User: What chemical problem does this site pose? The target is a copper(I)-binding protein from Cocleimonas, possibly just one domain of it, and the binder is a 76-residue minibinder.

Target: MSRTYQLTLILLCSFVLNACDNSKPEAEVETKKEVKTETKSEKKTEAKAEMSAADSITIVDPYIRAMPPGQKVTAMFMTMENSSPSLQDLVSADTTASEHAELHEHKMIDGMMKMGQVEKISVEANGSAALKPGGYHIMLIGLKKDLQPGEMVDIKLTFKDGSSKTVKTEVKKIAVN

Starting design: QEEEEEKEIPEELDEEIIERLADYLVNSFGIDDGKVYEIAKDFLRELLKDFKKLNEEMYRDIRFILWLFIYALQRQ

Modelled complex:
Amino acid sequence: MSRTYQLTLILLCSFVLNACDNSKPEAEVETKKEVKTETKSEKKTEAKAEMSAADSITIVDPYIRAMPPGQKVTAMFMTMENSSPSLQDLVSADTTASEHAELHEHKMIDGMMKMGQVEKISVEANGSAALKPGGYHIMLIGLKKDLQPGEMVDIKLTFKDGSSKTVKTEVKKIAVN
Amino acid sequence: QEEEEEKEIPEELDEEIIERLADYLVNSFGIDDGKVYEIAKDFLRELLKDFKKLNEEMYRDIRFILWLFIYALQRQ
């Protein structure tokens, strides 16, 4: 026991920083630039990213699929358009209409279509990403009641930067022709 | 008139289409259970009861809805 913390005491840490200062006048200059650069960098970054991910992402044509009565699972679809010069990530969704909401993708694996949960759905800078049947979607799991066609459901979308927005989303049945 | 109908025509809905949809999705889940297959067909008949023809866009939506149904069924 006593020998273990003896090892941890020896080689910290602050003196390594002092050694760097000792070796170069450049460390002094970098410290000065670091302070100014830090302030400038954050200010520049903040000035260019004054809009959050939620403000930069426009939700186009959101809808939830109406399911037959008694079904406890459905999905939400939409297109996300990103007006930001930075990539934005949708990382979660929430709604009081279901117990859970998960980000999912259908994709072809070994010649079969398989569904899998994903941690995020990315929207490229100045680009768009579609959530469509057979691709990305938001699964609503454990529906608390049957959702009726024409009903509006609030879906909260949360982005990687912690910003969020709530989307009023219409429940739609399959279009008949 | 017939030529335009052929260019635009979705497939007429019948039992063979129901069976193909059910087969595709049961195979996608790797289910080897005749009861699940019959349940999937019954679900499709109810889902599509007001439909007469299916086009490619409808097929995509229906396959996805059947995926959701089977997914939920397996979670019970």

Reply: The binder has to cover a mixed surface of strands and loops, where methionines, prolines and other nonpolar residues lie among histidines and charged groups. Burying nonpolar surface is favorable, but burying a polar group without a partner is costly. The starting design meets this surface mainly with helix 4, along with helix 3 and the loop between them. All structures and outcomes here come from a prediction model, not measurement, and real binding may differ.

User: What happens on changing the binder's methionine 58 to glutamine?

Reply: The modelled interaction gets stronger. On helix 4, Met58 only grazes the target's Ala175, Val176 and Asn177. Gln58 rests against the target's Ile174 and hydrogen bonds to Asn177 and the backbone of Ala175. An amide probably suits this loop because it can pair with polar groups that methionine leaves unused. This mutant becomes the best design so far.

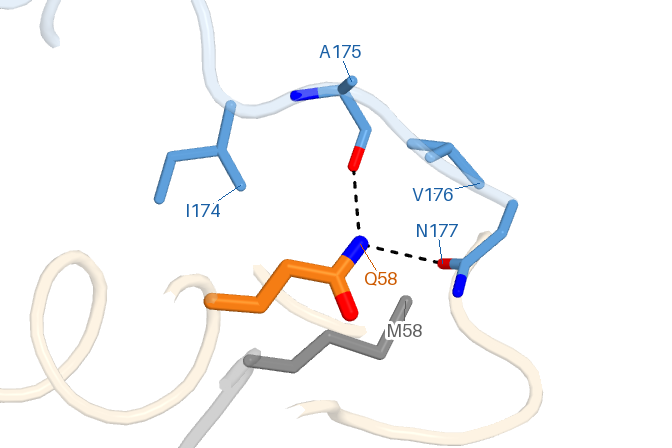
Methionine 58 to glutamine, with the old side chain in gray, the new one in orange and the target's Ile174, Ala175, Val176 and Asn177 in blue. In every panel, a dashed line is a polar contact in that particular model; the text counts only contacts that most of the models share.

User: And aspartate 50 to serine?

Reply: It is expected to hurt badly, and the model can no longer place the binder with confidence. Asp50, in the loop after helix 3, only brushes the target's Val176, too little to explain the result. It might support the binder's own loop shape. Aspartate stays.

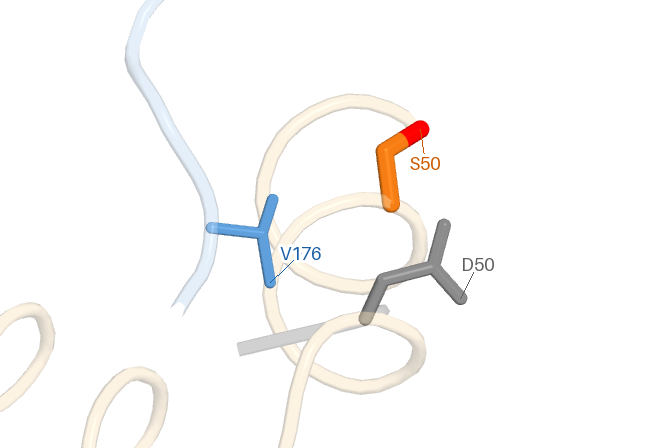
Aspartate 50 to serine, laid onto the earlier pose beside the target's Val176.

User: How does phenylalanine 43 to asparagine fare?

Reply: It underperforms in silico. Phe43, on helix 3, lies against the target's Pro68 and Gln71. Asn43 hydrogen bonds to Gln71 but gives up that packing. An exposed hydrogen bond competes with water, and seems a poor trade for an aromatic ring against proline. The mutation is dropped.

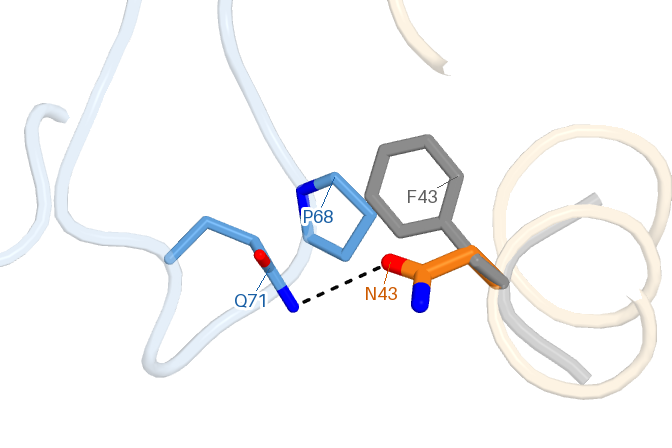
Phenylalanine 43 to asparagine, near the target's Pro68 and Gln71.

User: What about aspartate 61 to valine?

Reply: This is predicted to impair binding. Asp61, on helix 4, forms a salt bridge with the target's Arg65 and packs against its Ile174. Valine hardly reaches either, and the binder's Gln58 also loses its Ile174 contact and its bond to Asn177. The arginine apparently needs an acidic partner, so valine is not kept.

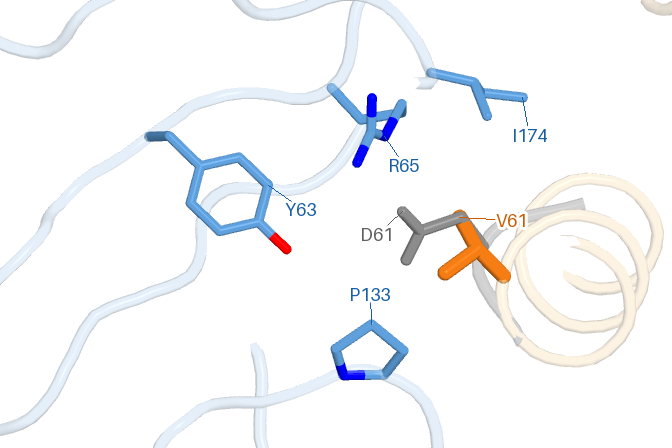
Aspartate 61 to valine, with the target's Tyr63, Arg65, Pro133 and Ile174.

User: Phenylalanine 69 to leucine?

Reply: That mutant is a poorer predicted binder. Phe69, on helix 4, leans on the target's Gln71, which the smaller leucine scarcely meets. A salt bridge appears between the binder's Arg75 and the target's Glu102, but does not compensate. The ring's reach and flat face probably matter, and it is retained.

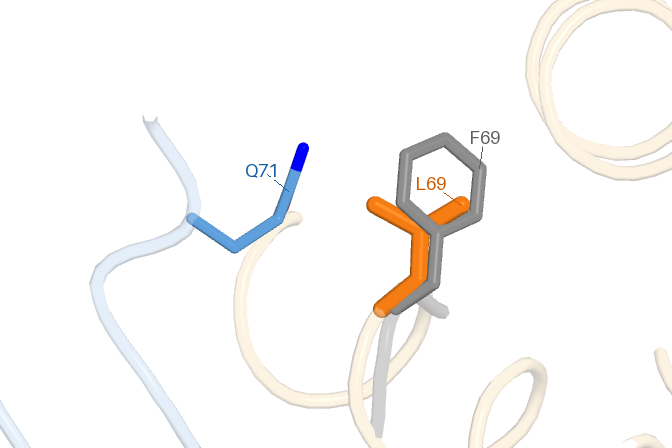
Phenylalanine 69 to leucine, beside the target's Gln71.

User: What does phenylalanine 64 to tyrosine do?

Reply: The modelled interaction gets weaker. Phe64, on helix 4, nestles among the target's Ala75, Phe77, His106, Met115, Pro133 and His137. Tyr64 keeps only Phe77 and Pro133. This pocket likely lacks room or a partner for the added hydroxyl, so phenylalanine stays.

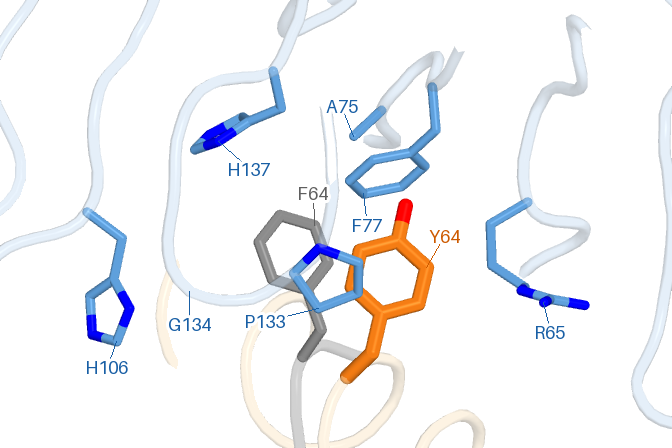
Phenylalanine 64 to tyrosine, among the target's Arg65, Ala75, Phe77, His106, Pro133, Gly134 and His137.

User: And tyrosine 59 to tryptophan?

Reply: It is expected to hurt, and is left behind. Neither residue makes lasting contact with the target from this spot on helix 4. The binder's Leu68 loses its packing on the target's Met139, hinting at an indirect shift, but the cause is unclear.

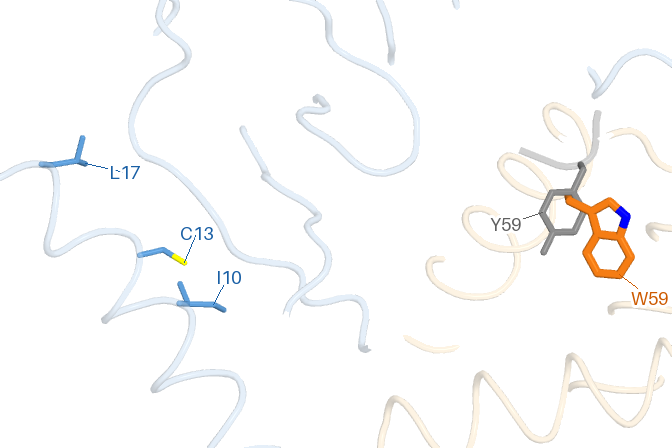
Tyrosine 59 to tryptophan, with the target's Ile10, Cys13 and Leu17.

User: How about arginine 60 to phenylalanine?

Reply: This mutant underperforms in silico. Arg60, on helix 4, lies against the target's Pro133, while Phe60 finds no stable contact. A long, flexible side chain may reach where a rigid ring cannot, so arginine remains.

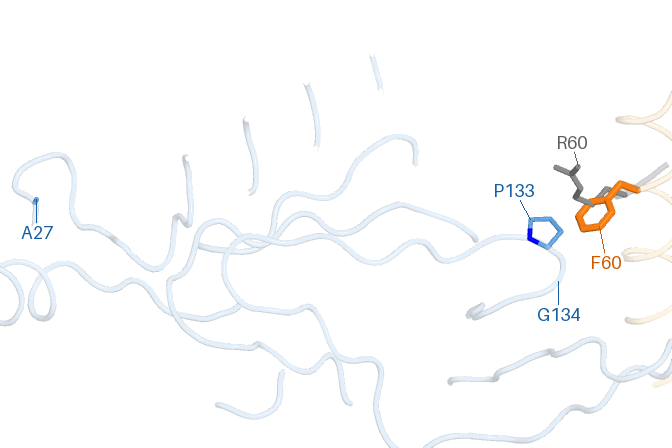
Arginine 60 to phenylalanine, with the target's Ala27, Pro133 and Gly134.

User: What if aspartate 61 to glutamate, tryptophan 67 to alanine and alanine 72 to tyrosine are combined?

Reply: Together they are predicted to improve binding. All lie on helix 4. Glu61 preserves the salt bridge to the target's Arg65, though not the packing on Ile174. Trp67 covers the target's His106, Met113, Lys114 and Met115, whereas Ala67 just skims the methionines. Tyr72 extends alanine's contact with the target's Val73 to Lys72 and Ile141.

Meanwhile, the binder's Ser28 and Phe29 settle against the target's Met113, perhaps using room vacated by tryptophan. No single mutation can take the credit, and all three carry forward in the best design so far.

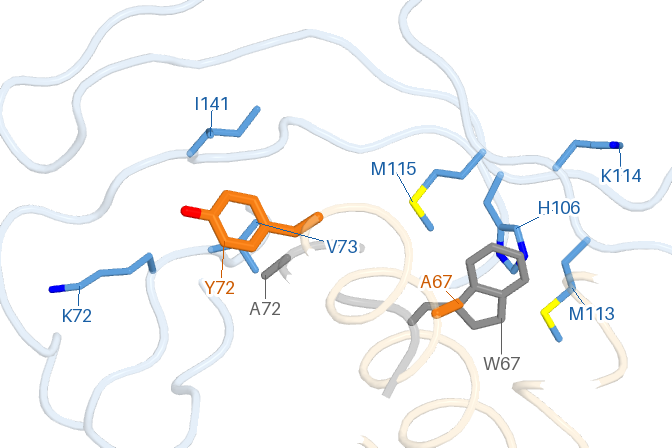
Tryptophan 67 to alanine and alanine 72 to tyrosine, with the target's Lys72, Val73, His106, Met113, Lys114, Met115 and Ile141.

User: What comes of isoleucine 65 to arginine?

Reply: It is a far poorer predicted binder, with no reliable bound arrangement. Ile65, on helix 4, fits against the target's Arg65, Met67 and Ile174. Arginine would plausibly crowd this snug spot and bring positive charge next to positive charge. Isoleucine stays.

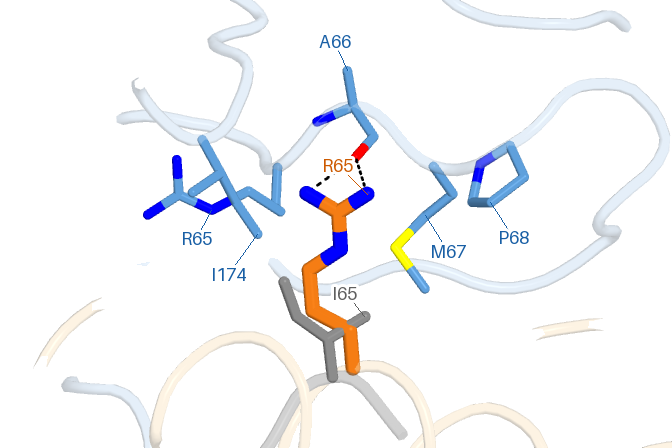
Isoleucine 65 to arginine, with the target's Arg65, Ala66, Met67, Pro68 and Ile174.

User: And phenylalanine 51 to serine?

Reply: The modelled interaction weakens. From the binder's loop, Phe51 covers the target's Ile174, Ala175 and Val176, and serine holds none of them. Farther away, the binder's Ser28 loses its packing and backbone hydrogen bond with the target's Met113. The ring seems to steady the binder on this nonpolar stretch, and is kept.

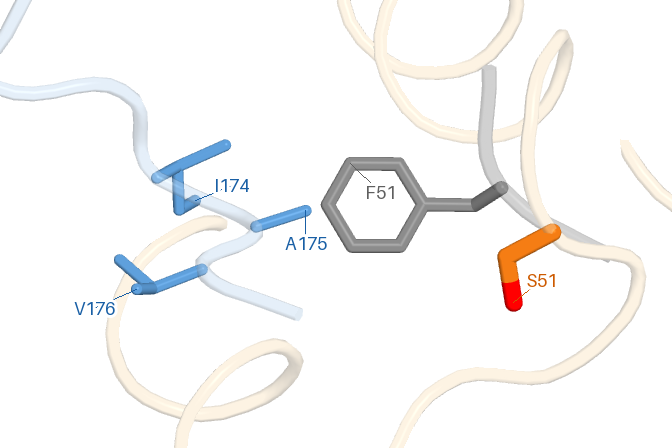
Phenylalanine 51 to serine, beside the target's Ile174, Ala175 and Val176.

User: What about leucine 25 to valine?

Reply: It outperforms the best design so far in silico and takes its place. Leu25, on helix 2, packs against the target's Met113, while Val25 has no persistent target contact in this mutant. The binder's Glu61 gains contact with the target's Pro133. A smaller side chain may let the binder sit differently, but the contacts offer no clear explanation.

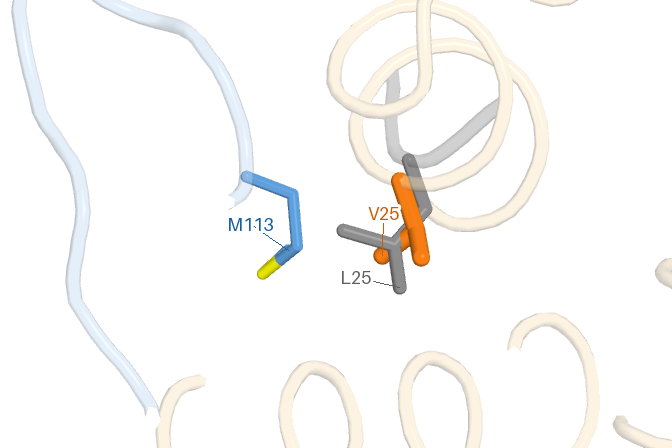
Leucine 25 to valine, near the target's Met113.

User: How do tyrosine 24 to phenylalanine, phenylalanine 43 to arginine and glutamate 46 to arginine fare together?

Reply: The combination is predicted to impair binding. On helix 2, either ring at position 24 only brushes the target's Met108. On helix 3, Phe43 packs against the target's Met67, Pro68 and Gln71, and Glu46 against Pro68 and Pro69, whereas both arginines merely skirt that loop. Lost packing is a likely cause, consistent with asparagine at 43, though the effects cannot be separated. None is kept.

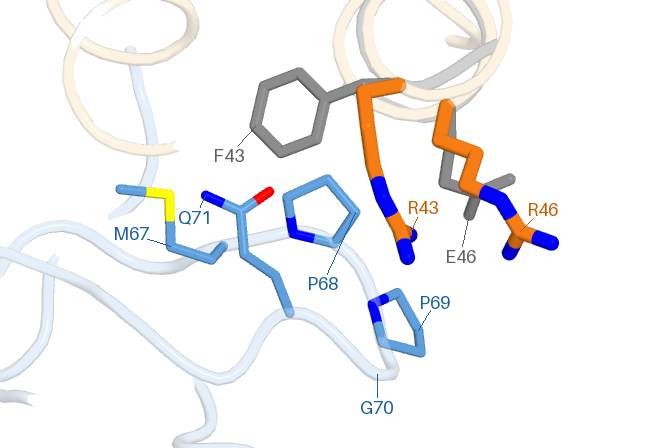
Phenylalanine 43 to arginine and glutamate 46 to arginine, with the target's Met67, Pro68, Pro69, Gly70 and Gln71.

User: Leucine 47 to asparagine?

Reply: That is expected to hurt. Leu47, on helix 3, spans the target's Pro68 and Ile174. Asn47 keeps only the proline, and the binder's Ile65 also slips off Ile174. A polar amide probably disrupts this nonpolar cluster, so leucine remains.

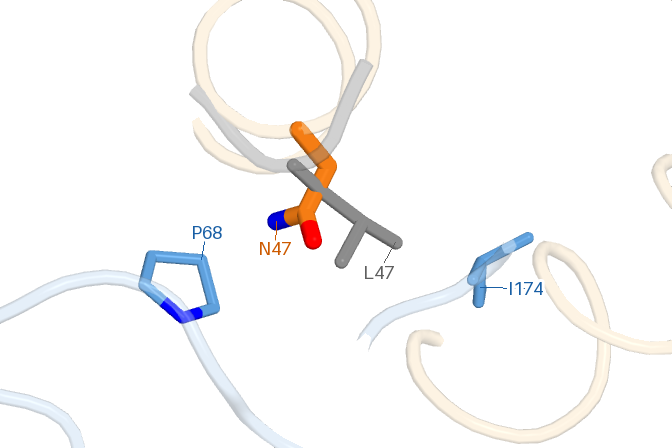
Leucine 47 to asparagine, with the target's Pro68 and Ile174.

User: And lysine 53 to tyrosine?

Reply: Predicted binding is essentially unchanged. Lys53, in the loop before helix 4, only grazes the target's Asn177, and tyrosine makes no lasting contact. There seems little at stake here, and lysine stays.

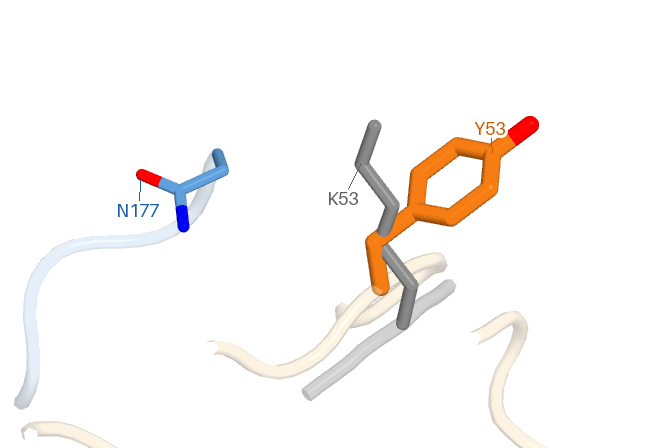
Lysine 53 to tyrosine, near the target's Asn177.

User: What does serine 28 to arginine do?

Reply: It gives a better predicted binder. Ser28, on helix 2, packs against the target's Met113 and shares a backbone-to-backbone hydrogen bond with it. Arg28 keeps both and also reaches the target's Met108, while the binder's Tyr24 joins in on Met113. With no new salt bridge, the gain likely comes from arginine's long chain lying along the methionines. This is now the best design so far.

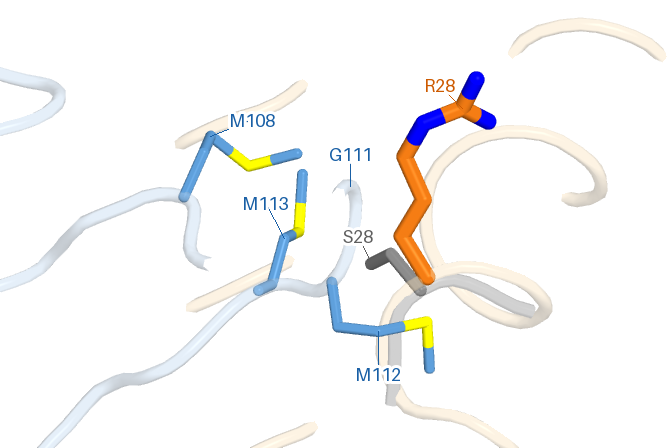
Serine 28 to arginine, with the target's Met108, Gly111, Met112 and Met113.

User: How about valine 25 to arginine?

Reply: The modelled interaction gets weaker. In the best design so far, Val25 does pack against the target's Met113. Arg25 makes only glancing contact with that residue and His106, and the binder's Tyr24 loses Met113 too. With leucine also trailing valine, this position appears to prefer a compact side chain. Valine stays.

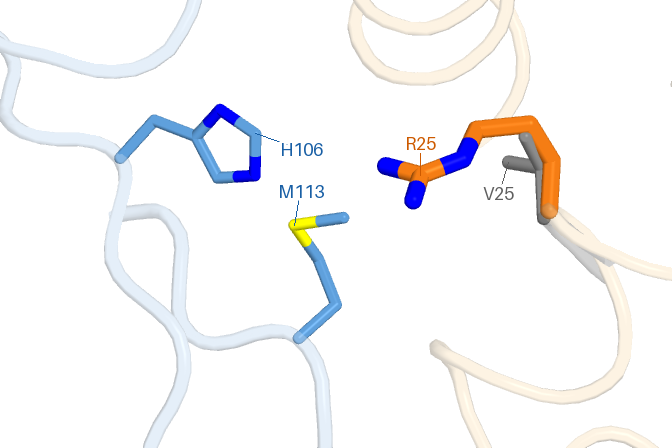
Valine 25 to arginine, beside the target's His106 and Met113.

User: Which design is best overall?

Reply: The one combining leucine 25 to valine, serine 28 to arginine, methionine 58 to glutamine, aspartate 61 to glutamate, tryptophan 67 to alanine and alanine 72 to tyrosine. It is a far better predicted binder than the start, with a confidently modelled interface.

Final design: QEEEEEKEIPEELDEEIIERLADYVVNRFGIDDGKVYEIAKDFLRELLKDFKKLNEEQYREIRFILALFIYYLQRQ

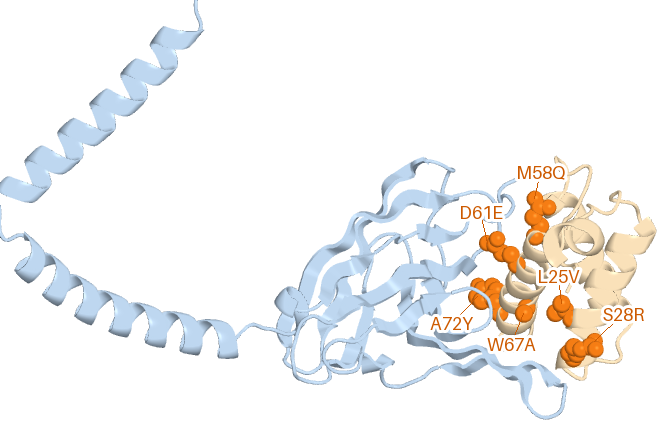
The final complex, with the target in pale blue, the binder in pale orange and side chains that differ from the start as orange spheres.

User: So what does this target want from a binder?

Reply: The predictions favor a largely nonpolar helix 4, with Phe64 in the pocket by the target's Phe77, Ile65 against its Met67 and Ile174, and Phe69 on its Gln71. The binder's Leu68, Tyr71 and Tyr72 extend the packing, though none is tested alone. Alongside, the binder's Phe43, Leu47 and Phe51 supply nonpolar cover around the target's Pro68 and Ile174.

Polar groups are favored where they have suitable partners: an acid at binder position 61 for the target's Arg65, and glutamine at 58 for the backbone of its Ala175. Around the target's Met108 and Met113, the favored arrangement is a compact Val25 and a long Arg28 on helix 2, with a small Ala67 on helix 4, tested only in combination.

The predictions argue against a hydroxyl on the ring at 64, polar replacements at 43, 47 and 51, arginine at 25, tryptophan at 59 and phenylalanine at 60. Most strongly, they disfavor arginine at 65 and serine in place of Asp50.